Researcher: The target is CutC, a PF03932 family protein from Histophilus somni. Its sequence is: MDIEICIDNIESALIAQNSGADRLEVCGCLALGGVTPPYSLIKTVLDVCNIPCYVMIRPRSGDFLFNAHEIKMMEQDIHIAKQLGAQGVVIGALTENGEIDLSICHRLISAAEGLGVTFHRAFDLCSDPYHGLEQLIELGCERVLTSGQQRTAFEGRYVLKTLVQQAKGRIKIMAGAGVNPNNALELVKISKVDELHLSAKTFRQSSMKGNSSVTMGNKAEDDYKIWTTDRNQIIAIKKLFQE

The starting design is a 75-residue minibinder: SSSEKIKEFRRILKFLQKKFERAKRLFRREGNSEVAERLRNKLRELLEEYGGEDPELREQAEELLREVEAVLAEQ

Backbone model:
Amino acid sequence: MDIEICIDNIESALIAQNSGADRLEVCGCLALGGVTPPYSLIKTVLDVCNIPCYVMIRPRSGDFLFNAHEIKMMEQDIHIAKQLGAQGVVIGALTENGEIDLSICHRLISAAEGLGVTFHRAFDLCSDPYHGLEQLIELGCERVLTSGQQRTAFEGRYVLKTLVQQAKGRIKIMAGAGVNPNNALELVKISKVDELHLSAKTFRQSSMKGNSSVTMGNKAEDDYKIWTTDRNQIIAIKKLFQE
Amino acid sequence: SSSEKIKEFRRILKFLQKKFERAKRLFRREGNSEVAERLRNKLRELLEEYGGEDPELREQAEELLREVEAVLAEQ
């Protein structure tokens, strides 16, 4: 069972690799669901890690209805990831009607020539996931990251099962959202998904002293937490599938 | 343990071996040495940390390193 860990800082990347992750999804701002990471994070992860790295291509938080400037940014960011030597990219674009935007996706996949391509959880907003799956296969996507269109992958486990059966190995089905050591085994037994995706999120307290009303973000207490990868979740999940 | 180190050596070497063709293409077609130079540096680090663990894996890593260095020398 391959385990993908999403990370948005170098400390997390090293923890994930050293805990047995099979692949990294490199993002910025996981608190926003993940956006395109800065160049220096991509380069540093590629420099210090020895597992496959897929780069999130998402120019902003919010919906997946991208304008011409945003599409150009996404093409440029794919080119940067390719030039740095990333193994793949993570994309997703939709129409207003909840269909996969084939025009945008063809452009992005063309830009990603020679790279692996994951279609992310924009898939969970598709109006028809079963038709959408065939579209992703036709586009040449290597995998789709999906929760079975539910808040968590475990809740979506029967939709995931149907997607796996429909895929017939033509595309990998990767389960994500709320995957943890307590549900991973049952999730895989029911759905037969090919891979698992999780943030394995925890935090450490900052050693920065003081307590100020000044905030950089939403809450002052968040300025004293460093969100990182929980090594124990990764180790526990890997042990479940070592047989 | 020595068994775990050999397993890790093999895993990393296999990962680096998969990068060679792209490293070569980027250098030859686009003049982009970034990936080839990274591959060279990682092979040197691999040999320094794990090179004493398995003679066969050491030889394979040394051969790949020679190939990468030959590509970088193609100016």

Where does it sit on the target?

Modeller: The site includes target helix residues such as Leu46, Asp47, Gln83 and Leu84, and the adjoining loops, Cys49 to Pro52 and Gly85 to Gln87. All structures and binding outcomes here are computed, with none measured in a laboratory.

Researcher: What does Arg11Phe do in the binder's first helix?

Modeller: The variant is far less likely to bind, by the model. Arg11 hydrogen-bonds to the backbone of target Asn50, which a phenylalanine ring cannot do. That loss may contribute, but the variant has no reliable predicted placement to inspect. The starting design remains the current lead.

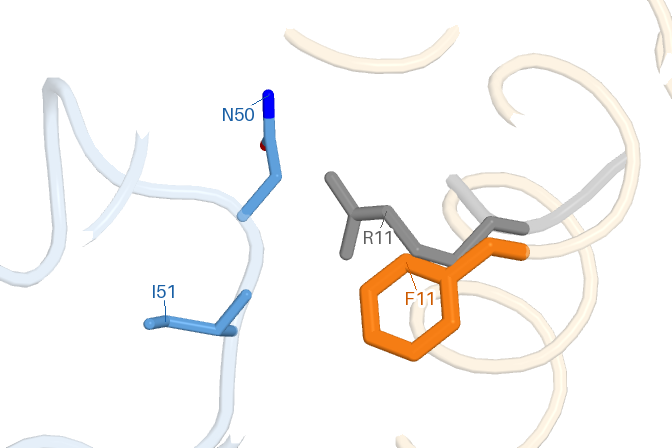
Arg11Phe is shown with the old side chain in gray, the new one in orange, and target Asn50 and Ile51 in blue. Here and below, any dashes link polar atoms that lie close in one sampled model; some don't hold up in repeat predictions, and the text doesn't count them.

Researcher: And Glu30Thr, toward the end of that helix?

Modeller: By the model, binding becomes far less likely, so the substitution is dropped. Glu30 hydrogen-bonds to target Gln83, while the threonine variant cannot be placed with confidence. Threonine's branching close to the backbone may suit this helix position poorly, but the contacts do not settle the cause.

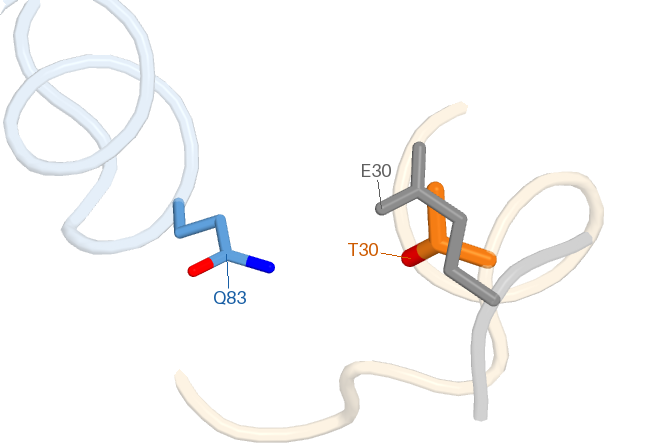
Glu30Thr is shown beside target Gln83.

Researcher: What about Arg22Gln, also in the first helix?

Modeller: This variant is more likely to bind, by the model, and becomes the current lead. Arginine hydrogen-bonds to the backbones of target Ala86 and Gly114. Glutamine keeps the Ala86 bond and rests against target Gly85. Binder Lys19 also gains a bond to the Gly85 backbone, and binder Arg38 is no longer close to the like charge of target Lys43. A less bulky side chain may let the helix settle better against this loop.

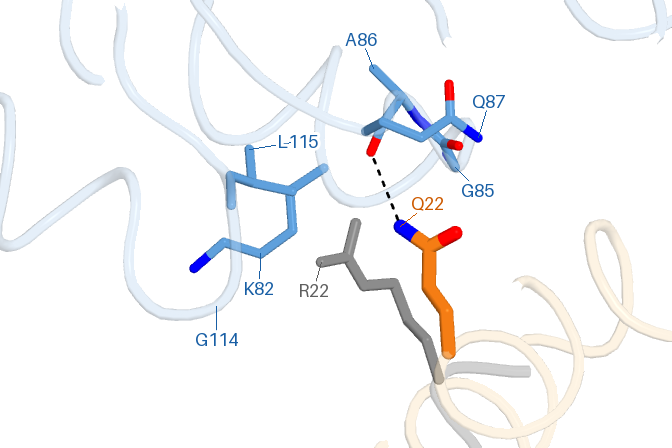
Arg22Gln is shown with target residues including Gly85, Ala86 and Gly114.

Researcher: How does Glu30Asn fare?

Modeller: The model finds it about as likely to bind as the current lead, so Glu30 stays. The shorter asparagine only grazes target Gln83, suggesting that glutamate's hydrogen bond there is dispensable.

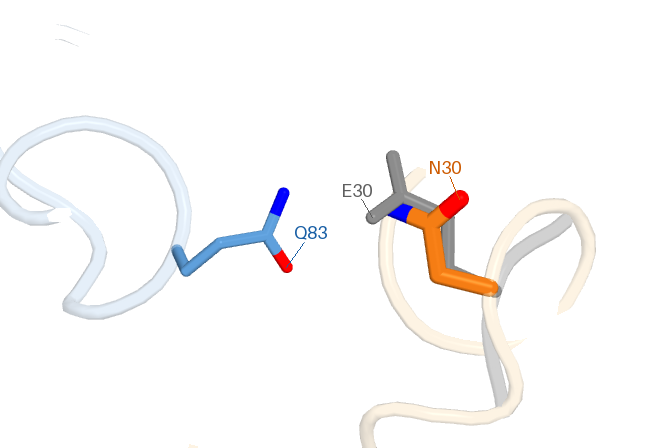
Glu30Asn is shown next to target Gln83.

Researcher: What happens with Asn41Arg, in the binder's second helix?

Modeller: Binding is predicted to be more likely, and the substitution is carried forward. Asparagine makes no lasting target contact, whereas arginine forms a salt bridge with target Asp47. Its length and positive charge probably let it reach an acidic group that asparagine leaves unused.

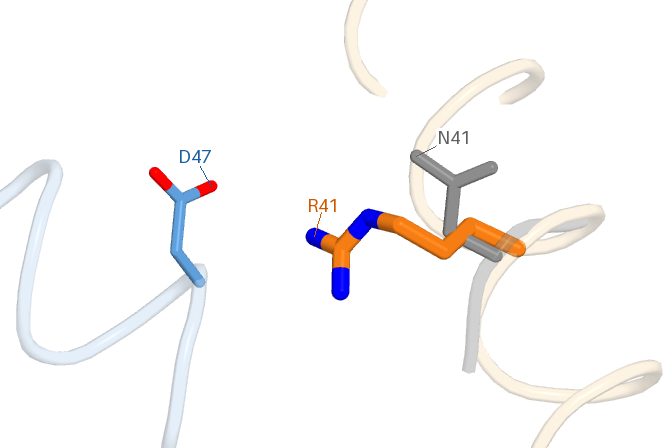
Asn41Arg is shown with target Asp47.

Researcher: And Glu34Ile, earlier in the same helix?

Modeller: The model rates it more likely to bind, making it the current lead. Glu34 forms a salt bridge with target Lys43 in the starting design, but by this stage it only brushes target Lys43, Gln83 and Leu84. Isoleucine lightly touches the latter two, while binder Glu30 and Asn32 lose hydrogen bonds to the Gln83 side chain. These contacts do not explain the gain. Removing a negative charge from the neighborhood of target Asp47 is one possible reason.

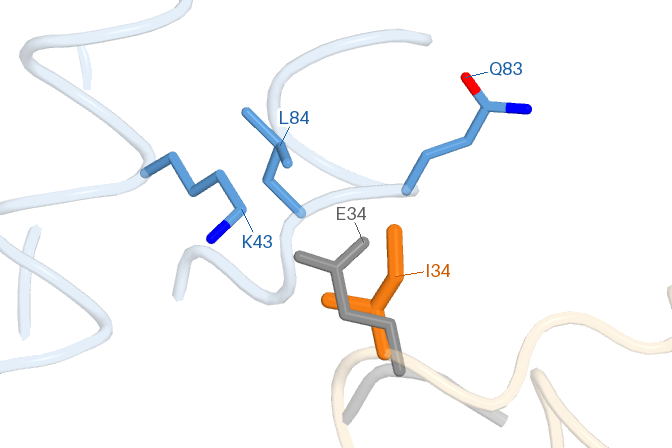
Glu34Ile is shown with target Lys43, Gln83 and Leu84.

Researcher: What does Leu64Val do in the binder's third helix?

Modeller: It leaves the predicted likelihood of binding about the same, and Leu64 is retained. Neither side chain has a steady contact with the target.

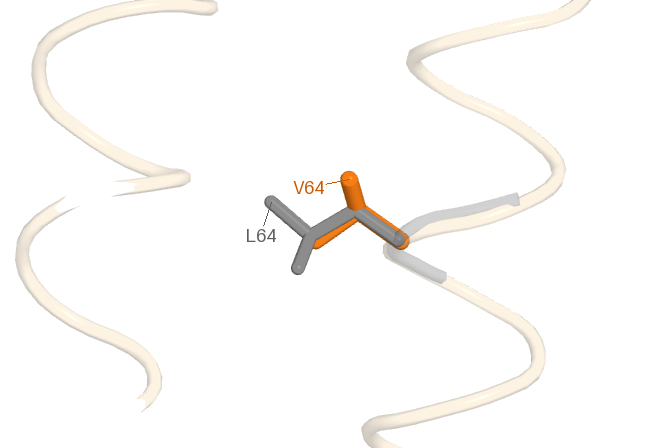
Leu64Val is shown with no target residue near enough to draw.

Researcher: How about Lys18Ala/Lys19Gln, in the first helix?

Modeller: Together they make the design more likely to bind, by the model, and both join the current lead. Position 18 has no lasting target contact before or after. At position 19, lysine's hydrogen bond to the backbone of target Gly85 gives way to a glancing contact with target Gln87. Binder Leu26 now lies against target Gln83. That packing or the reduced positive charge may help, but neither substitution can be credited alone.

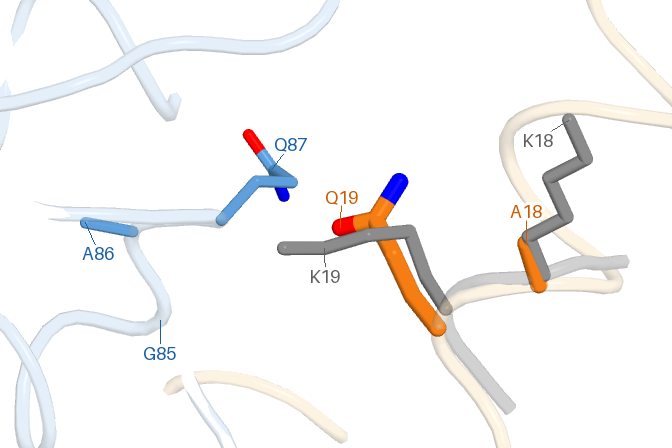
Lys18Ala/Lys19Gln is shown with target Gly85, Ala86 and Gln87.

Researcher: What comes of Arg38Tyr, in the second helix?

Modeller: The prediction is that it is far less likely to bind, so Arg38 stays. The arginine lies against target Leu46, forms a salt bridge with target Asp47 and hydrogen-bonds to the backbone of target Leu84. The tyrosine variant has no dependable modelled position on the target. A rigid, neutral ring probably cannot replace that combination of flexible reach, charge and hydrogen bonding.

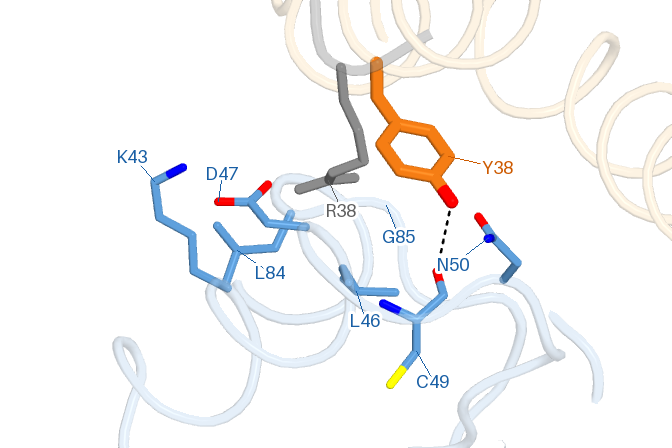
Arg38Tyr is shown among target residues including Leu46, Asp47 and Leu84.

Researcher: And Val35Asn/Arg41Asn, both in that helix?

Modeller: This pair is less likely to bind, by the model, and is not kept. Val35 only skims target Gln83, Leu84 and Gly85, whereas asparagine hydrogen-bonds to the Gln83 and Gly85 backbones. Position 41, however, loses its salt bridge and backbone hydrogen bond with target Asp47. Binder Gln22 and Leu26 also lose contacts, although binder Gln19 and Arg38 gain some. Undoing the earlier gain at position 41 is a plausible cause, but the effect of Val35Asn alone is unknown.

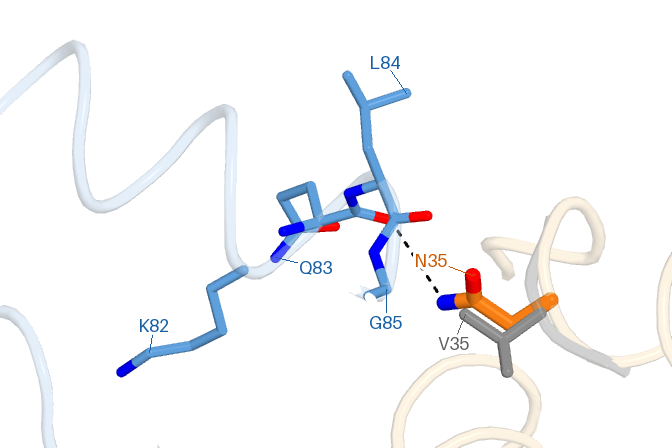
Val35Asn is shown with target Lys82, Gln83, Leu84 and Gly85.

Researcher: What does Gln22Lys do, back in the first helix?

Modeller: Binding is about equally likely in the model, and the current lead keeps Gln22. Lysine preserves the bond to the backbone of target Ala86 but gives up the packing against target Gly85. Binder Leu26 loses its contact with target Gln83, while binder Arg38 gains a bond to the backbone of target Leu46. Since lysine is tolerated, arginine's earlier disadvantage may lie in its bulky tip more than its charge.

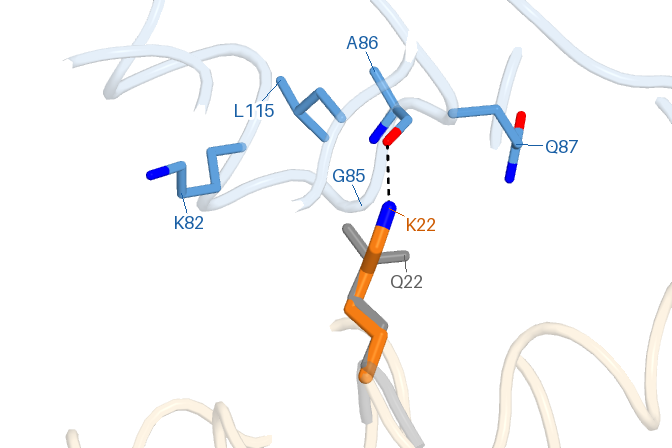
Gln22Lys is shown with target residues including Gly85, Ala86 and Gln87.

Researcher: And Leu26His, a helical turn further along?

Modeller: By the model, it is less likely to bind, so leucine remains. Histidine sits against target Lys82 instead of Gln83. Binder Gln22 shifts from target Gly85 and Ala86 to Gln87, and binder Gln19 bonds to the Gly85 backbone. The polar ring may seat this stretch of helix less well than leucine's nonpolar side chain.

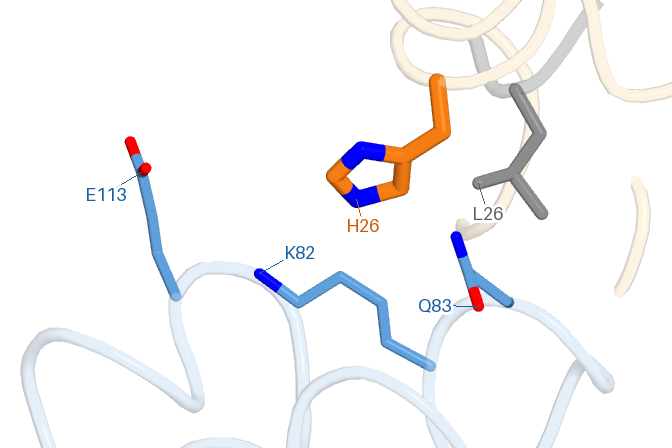
Leu26His is shown with target Lys82, Gln83 and Glu113.

Researcher: How does Arg11Val compare with the current lead?

Modeller: It comes out less likely to bind in the model and is set aside. Valine loses the hydrogen bond to the backbone of target Asn50 and makes no steady contact of its own. Binder Leu26 also comes away from target Gln83. With the phenylalanine result, this suggests that position 11 benefits from a long hydrogen-bond donor.

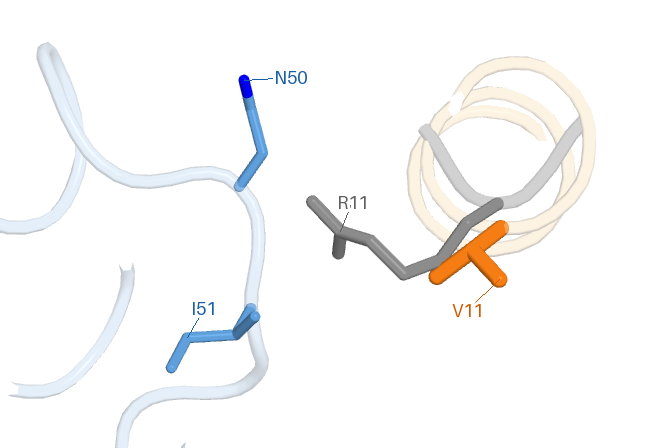
Arg11Val is shown beside target Asn50 and Ile51.

Researcher: What about Phe15Asn/Glu30His, both in the first helix?

Modeller: The model makes this variant less likely to bind, and the current lead stands. Phe15 spreads across target Asn50, Ile51, Pro52 and Gln87, while asparagine reaches only Asn50 and Ile51. His30 lacks glutamate's bond to target Gln83. Binder Arg11 moves from the Asn50 backbone to those of target Gln17 and Ala21, and binder Leu16 replaces Ile12 against Asn50. Losing the broad aromatic surface may drive this rearrangement, though the two substitutions are not separated.

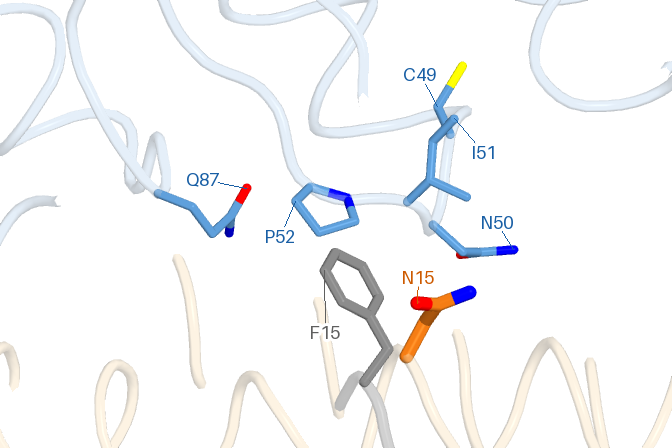
Phe15Asn is shown with target Cys49, Asn50, Ile51, Pro52 and Gln87.

Researcher: Which design is best overall?

Modeller: It carries Lys18Ala/Lys19Gln/Arg22Gln/Glu34Ile/Asn41Arg. By the model, it is far more likely to bind than the starting design, and its interface is predicted with confidence. Its sequence is: SSSEKIKEFRRILKFLQAQFEQAKRLFRREGNSIVAERLRRKLRELLEEYGGEDPELREQAEELLREVEAVLAEQ

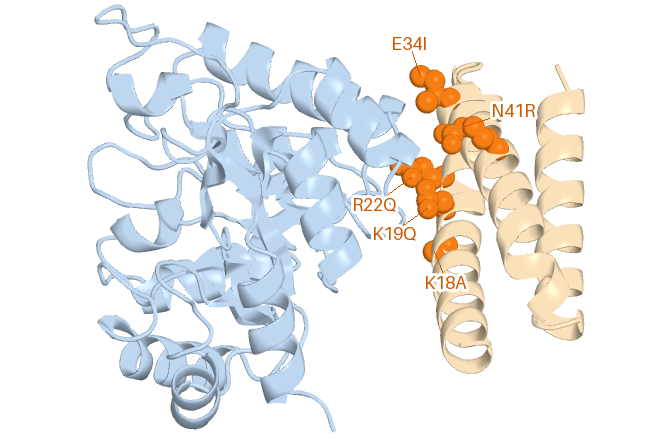
The final complex is shown with the target in pale blue, the binder in pale orange, and side chains that differ from the start as orange spheres.

Researcher: So what does this target want from a binder?

Modeller: The predictions favor long, positive side chains on the binder's second helix, around target Asp47. Binder Arg38 and Arg41 form salt bridges with it, while binder Lys42, never substituted here, lies against it and hydrogen-bonds to target Leu46, Cys49 and Asn50.

On the first helix, they favor donors for the target's loop backbone: arginine at binder position 11, and glutamine or lysine at 22. Nonpolar packing accompanies these, with binder Ile12 and Phe15 on the target's Asn50 loop and binder Leu26 on target Gln83, whose backbone also bonds to binder Asn32. Isoleucine is preferred to glutamate at binder position 34, and Ala18 with Gln19 to the original lysines.

The predictions argue against phenylalanine or valine at binder position 11, histidine at 26, tyrosine at 38, and threonine at 30, where glutamate or asparagine serves. Less certainly, because the evidence comes from paired substitutions, they also argue against giving up the aromatic ring at 15.